The target is a DUF2750 domain-containing protein from Vibrio.

Target sequence: MSKLTSDIQANLDLFVAETKKNSLVWGLRNEEGWLSCDSTEFENSEVMPFWSAKEDAQAHNVEEWADFEVLEIPLDIFVEDWLLTLSEDGVLVGTNWNAQLEGKEVEPSDLAKMYLD

Starting nanobody, numbered sequentially along its chain: DVQLVESGGGLVQAGGSLRLSCAASGFTFSRYSMYWGRQAPGKGREWVSGIIRTGTTAYYASSVKGRFTISRDNAKNTLYLQMNNLKPEDTALYYCATTRLPLYGSVLYFEYWGQGTQVTVSS

Nothing here is measured; all structures and effects on binding are computed.

The first mutant, Arg100Asn, is a large loss for predicted binding. In the binder's CDR3, Arg100 rests against target Thr85 and forms salt bridges with Glu88 and Asp89. Short, neutral asparagine probably cannot replace these interactions, and the mutant has no reliably modelled position on the target. The starting design remains the incumbent.

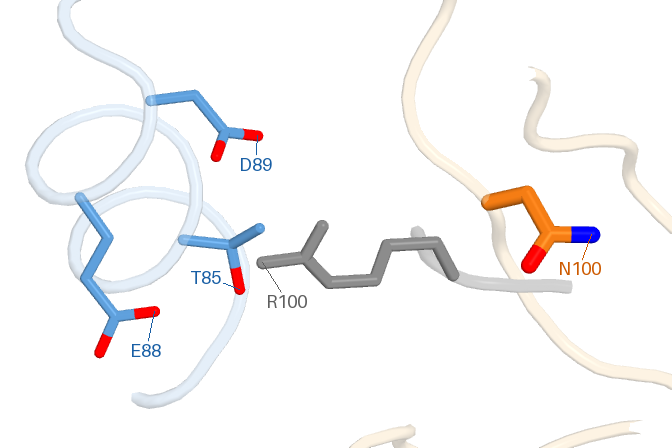
Arg100Asn, with the old side chain in gray, the new in orange, and target Thr85, Glu88 and Asp89 in blue. In every panel, a dashed line is a polar contact in that particular model; some don't hold up in repeat predictions, and the text doesn't count them.

It would seem that Leu101Phe leaves predicted affinity higher. Leucine contacts target Trp34, Trp82 and Thr85; phenylalanine keeps these and also reaches Leu86. The larger ring plausibly fills this hydrophobic patch better, and the mutant becomes the incumbent.

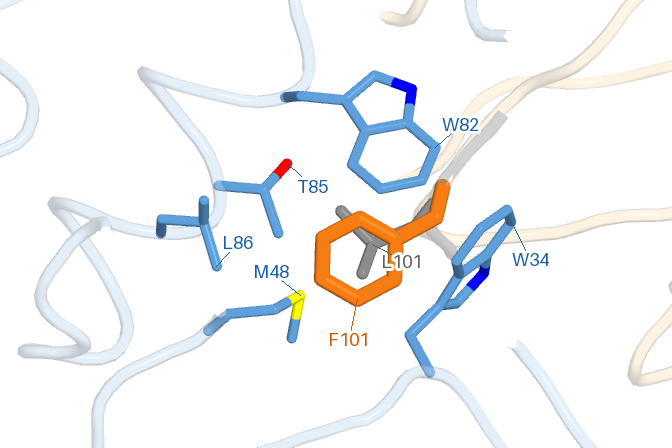
Leu101Phe among target Trp34, Met48, Trp82, Thr85 and Leu86.

In the modelled complex, Pro102Phe is an affinity-enhancing replacement, and it is carried forward. Proline lies against target Ile77, Asp81 and Trp82. Phenylalanine keeps only the Ile77 packing, and its backbone hydrogen bond shifts from Trp82 to Asp81. These contacts do not readily explain the gain.

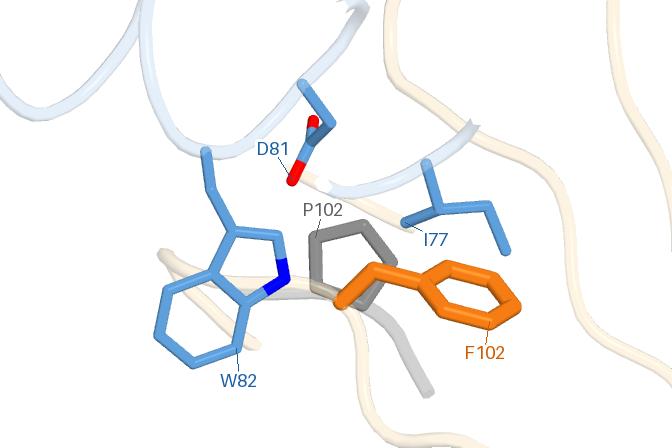
Pro102Phe beside target Ile77, Asp81 and Trp82.

The same position changes again with Phe102Ile. The predicted outcome is a steep decline. Phenylalanine contacts target Ile77 and bonds to Asp81 through its backbone, whereas the isoleucine mutant cannot be placed with confidence. Branching close to the backbone may suit this loop poorly, and Phe102 stays.

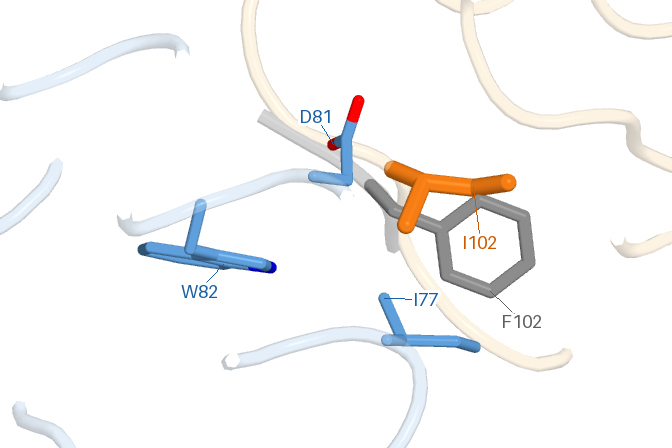
Phe102Ile beside target Ile77, Asp81 and Trp82.

Binding after Arg100Glu is predicted to be reduced, so arginine is retained. Glutamate still touches target Thr85, but it forfeits the salt bridges to Glu88 and Asp89 and brings a like charge near the latter. Repulsion in place of attraction is the likely cost.

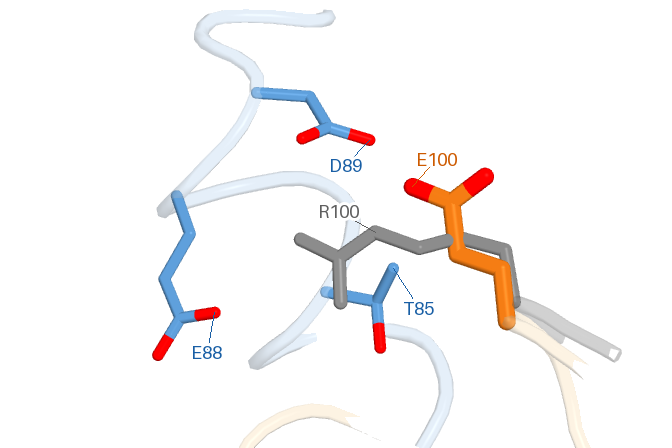
Arg100Glu with target Thr85, Glu88 and Asp89.

For Ser33Lys, computed affinity is far lower than the incumbent's. This CDR1 serine only grazes target Asp81, and with lysine no dependable complex emerges. Although its charge complements aspartate, the long side chain may simply lack room.

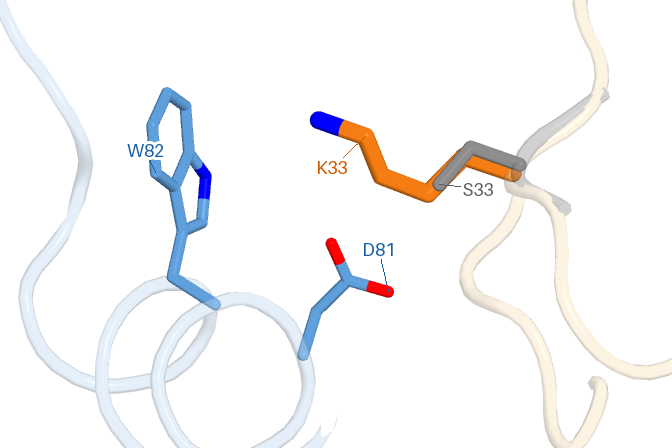
Ser33Lys laid onto the earlier design's pose, near target Asp81 and Trp82.

Arg100Ser amounts to a large loss for predicted binding. Arginine's contacts with target Thr85, Glu88 and Asp89 give way to an uncertain binding arrangement, and the incumbent stands. Since both short, neutral replacements fare very badly, while glutamate keeps the Thr85 contact and costs less, reach probably matters alongside charge.

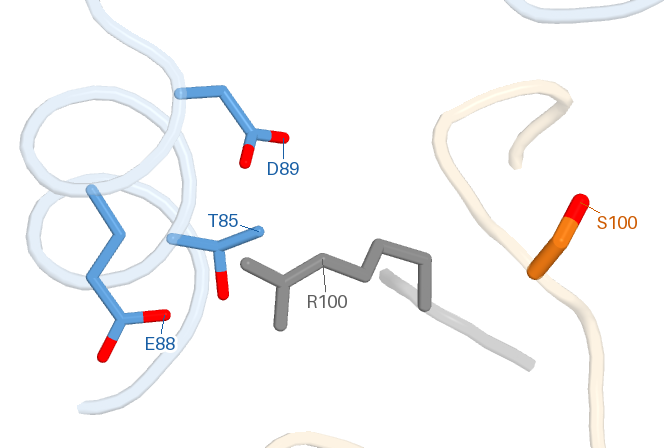
Arg100Ser laid onto the earlier design's pose, near target Thr85, Glu88 and Asp89.

It appears that Phe101Met leaves modelled affinity much lower. Both side chains contact target Met48, Trp82, Thr85 and Leu86, so the partners alone do not explain the drop. A flat, rigid ring may fit them more snugly than a flexible chain does. Phe101 is kept.

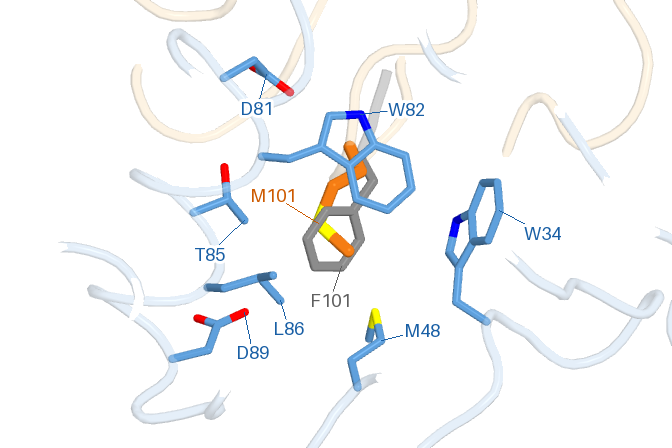
Phe101Met among target residues including Trp34, Met48, Trp82, Thr85 and Leu86.

For the computed complex, Tyr109Thr is a roughly affinity-neutral replacement and is not adopted. Tyrosine lies against target Arg29, Glu31 and Leu71 and hydrogen-bonds to Glu69, while threonine makes no lasting contact. Either these interactions contribute little, or new ones elsewhere, such as binder Ile52 against target Glu80, compensate.

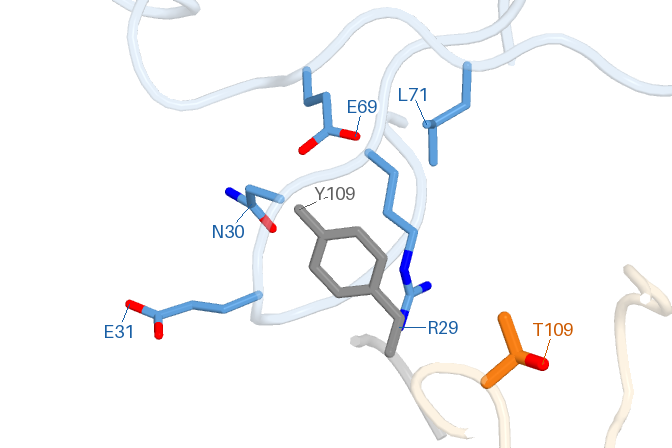
Tyr109Thr with target Arg29, Asn30, Glu31, Glu69 and Leu71.

The next replacement is Leu103Phe, and the predicted outcome is essentially no change. Leucine only brushes target Trp34, whereas phenylalanine settles against Trp34 and Leu71. Meanwhile binder Arg53 loses its salt bridge to target Asp81, perhaps offsetting the added packing. Leucine stays.

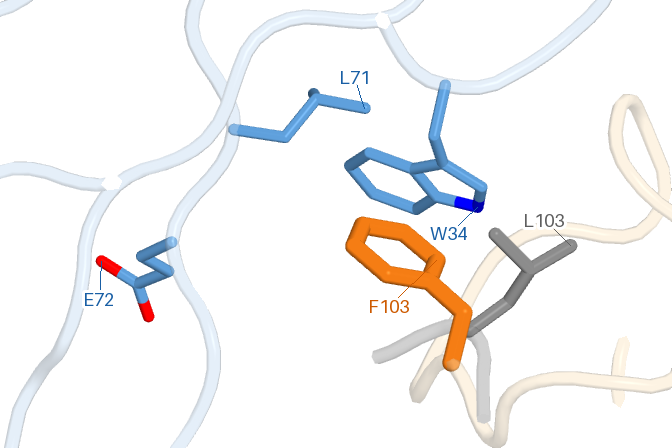
Leu103Phe near target Trp34, Leu71 and Glu72.

Binding after Ser33Ala is expected to be about the same, and the incumbent holds. Serine's faint contact with target Asp81 disappears, and alanine finds no steady partner. Read alongside the lysine mutant, this suggests that small size matters more here than the hydroxyl group.

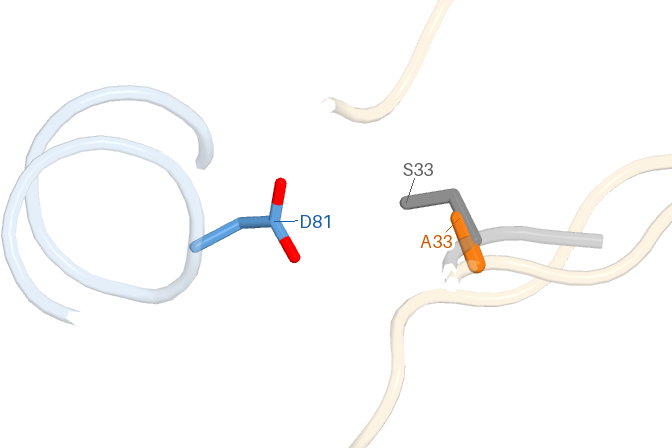
Ser33Ala beside target Asp81.

The Arg53Leu mutant's predicted affinity is higher than the incumbent's, and it takes over. In CDR2, arginine forms salt bridges with target Asp81 and Glu88 and contacts Leu84 and Thr85. Leucine simply nestles against Asp81 and Leu84. A compact nonpolar group may suit the surface around Leu84 well enough to outweigh the lost charge pairs, which also include binder Arg100 with target Glu88.

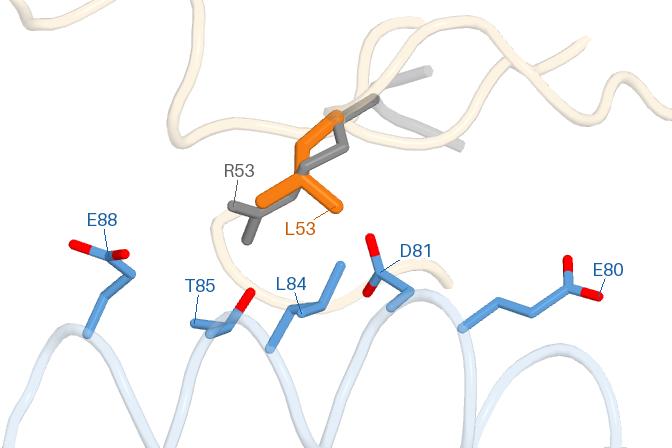
Arg53Leu with target Glu80, Asp81, Leu84, Thr85 and Glu88.

Tyr59Ser is, by prediction, a large loss for binding and is set aside. The CDR2 tyrosine hydrogen-bonds to target Asp76 and leans on Ile77, while serine holds on to neither. Serine also has a hydroxyl, but the ring is presumably needed to position that group and cover the nonpolar neighbor.

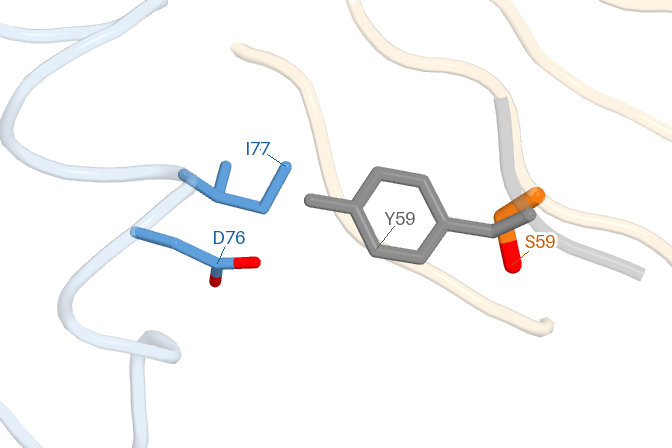
Tyr59Ser beside target Asp76 and Ile77.

It would seem that Tyr104Pro leaves computed affinity higher. Tyrosine scarcely reaches target Ile77, whereas proline sits against it, and binder Arg31 gains a salt bridge to target Glu88. Proline's constrained backbone may also steady CDR3 in a suitable shape. The replacement joins the incumbent.

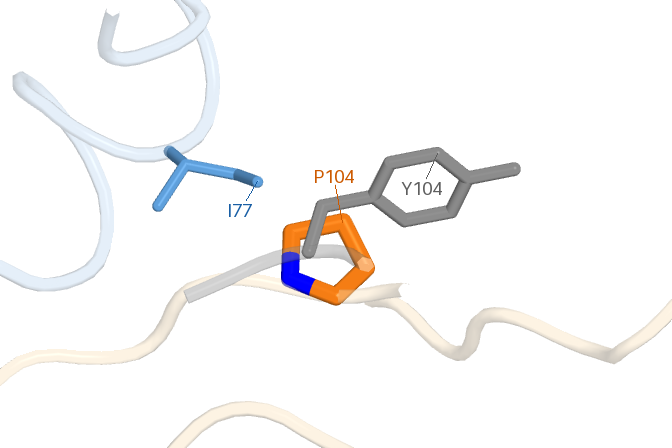
Tyr104Pro beside target Ile77.

In the modelled complex, Leu108Glu is close to affinity-neutral and is not carried forward. Both residues merely skim target Arg29, and no salt bridge forms. An opposite charge apparently offers little at such a peripheral position.

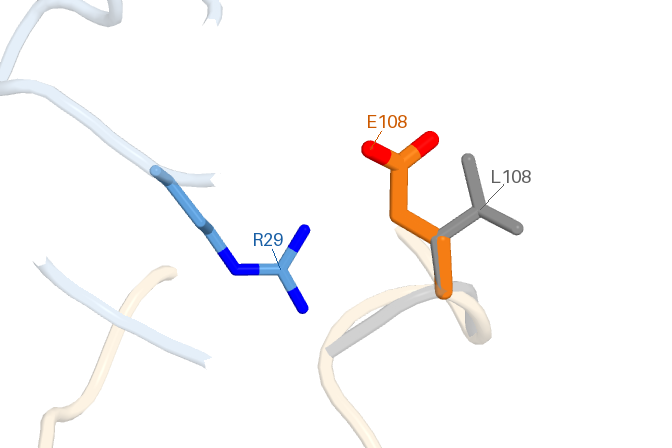
Leu108Glu near target Arg29.

The binder next receives Ile52Tyr. The predicted outcome is a sharp decline, so isoleucine remains. Packing shifts from target Glu80 and Asp81 to Ile77 and Glu80. Nearby, binder Leu53 loses its contact with target Asp81, and binder Thr57 its hydrogen bond to target Glu80, suggesting that the bulky ring displaces its CDR2 neighbors.

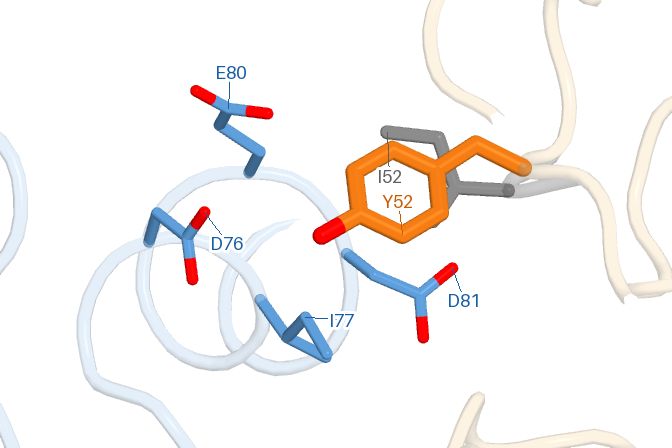
Ile52Tyr with target Asp76, Ile77, Glu80 and Asp81.

Binding after Phe102Asn is computed to be greatly reduced, and the incumbent is unchanged. Asparagine retains contact with target Ile77 and the backbone bond to Trp82, but trades the packing and backbone bond at Asp81 for a different hydrogen bond. Binder Arg100 also loses its backbone bond to target Thr85. A small polar amide seems a poor substitute for the broad ring.

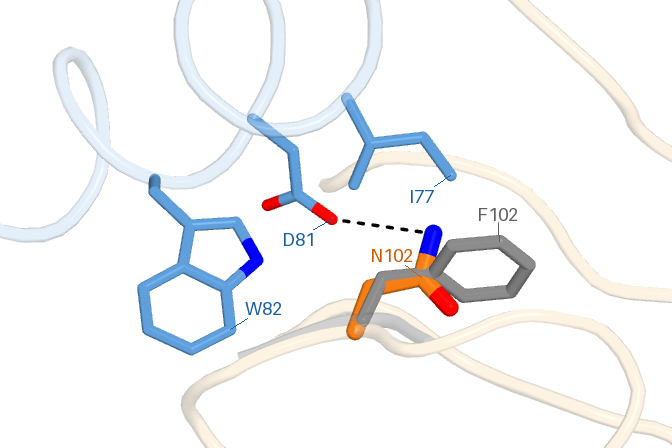
Phe102Asn beside target Ile77, Asp81 and Trp82.

For Thr54Ile, predicted affinity is lower than the incumbent's, so threonine is kept. It lightly touches target Glu80 and Leu84, and isoleucine just grazes Leu84. Such marginal contacts leave the decline unexplained.

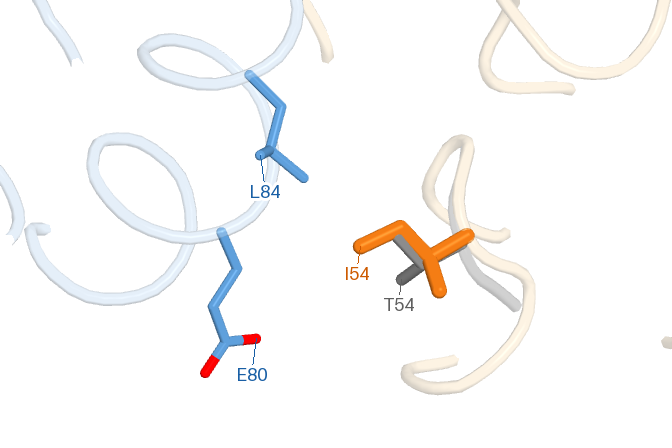
Thr54Ile near target Glu80 and Leu84.

Phe101Val is a loss for modelled binding and is not retained. Valine still meets target Trp34, Trp82 and Thr85 but no longer reaches Met48 or Leu86, and binder Leu103 slips off target Trp82. The patch is probably underfilled, though size alone cannot explain why methionine carries the heavier penalty.

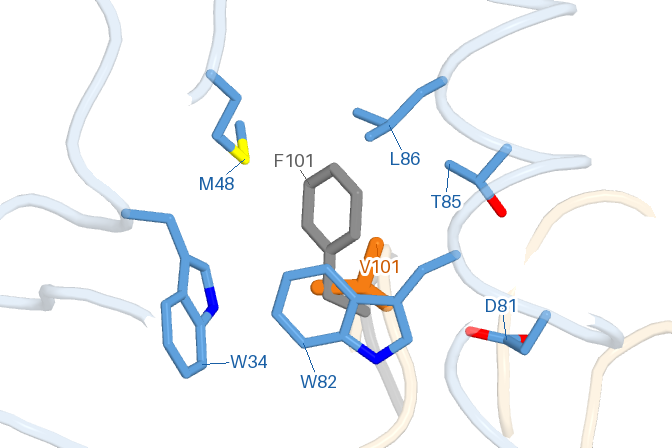
Phe101Val among target residues including Trp34, Met48, Trp82, Thr85 and Leu86.

The best design overall combines Arg53Leu, Leu101Phe, Pro102Phe and Tyr104Pro. It has a confidently modelled interface and is predicted to bind far better than the starting nanobody.

Final sequence: DVQLVESGGGLVQAGGSLRLSCAASGFTFSRYSMYWGRQAPGKGREWVSGIILTGTTAYYASSVKGRFTISRDNAKNTLYLQMNNLKPEDTALYYCATTRFFLPGSVLYFEYWGQGTQVTVSS

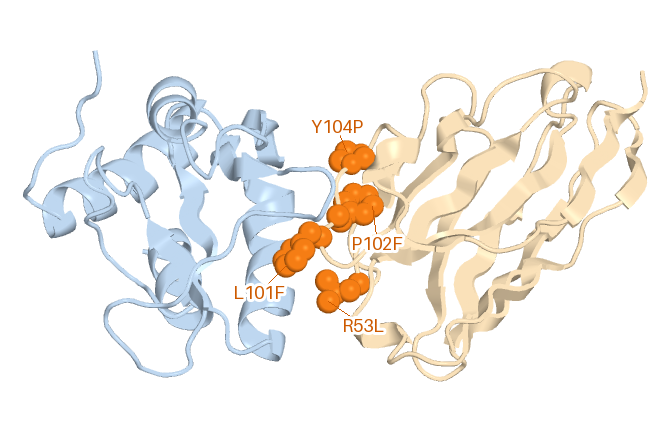
The final complex, with the target pale blue, the binder pale orange and the side chains that differ from the start as orange spheres.

Against this target, the predictions favor a binder whose CDR3 sets hydrophobic side chains beside a long, positively charged one. Arg100 pairs with target Asp89, and Phe101 covers target Trp34, Met48, Trp82, Thr85 and Leu86. An aromatic ring at 102 and proline at 104 meet target Ile77, while position 103 accepts leucine or phenylalanine. In CDR2, the preference is for aliphatic Ile52 and Leu53 along the target's helical Glu80, Asp81 and Leu84, threonine at 54, and Tyr59 spanning target Asp76 and Ile77. Position 33 is best kept small, whereas 108 and 109 tolerate the replacements tried.

The predictions disfavor short or acidic residues at 100, the nonaromatic residues tried at 101 and 102, added bulk at 33 or 52, and loss of the ring at 59. Acidic as this site is, the models reward positive charge only in particular places, and elsewhere favor well-fitted nonpolar side chains.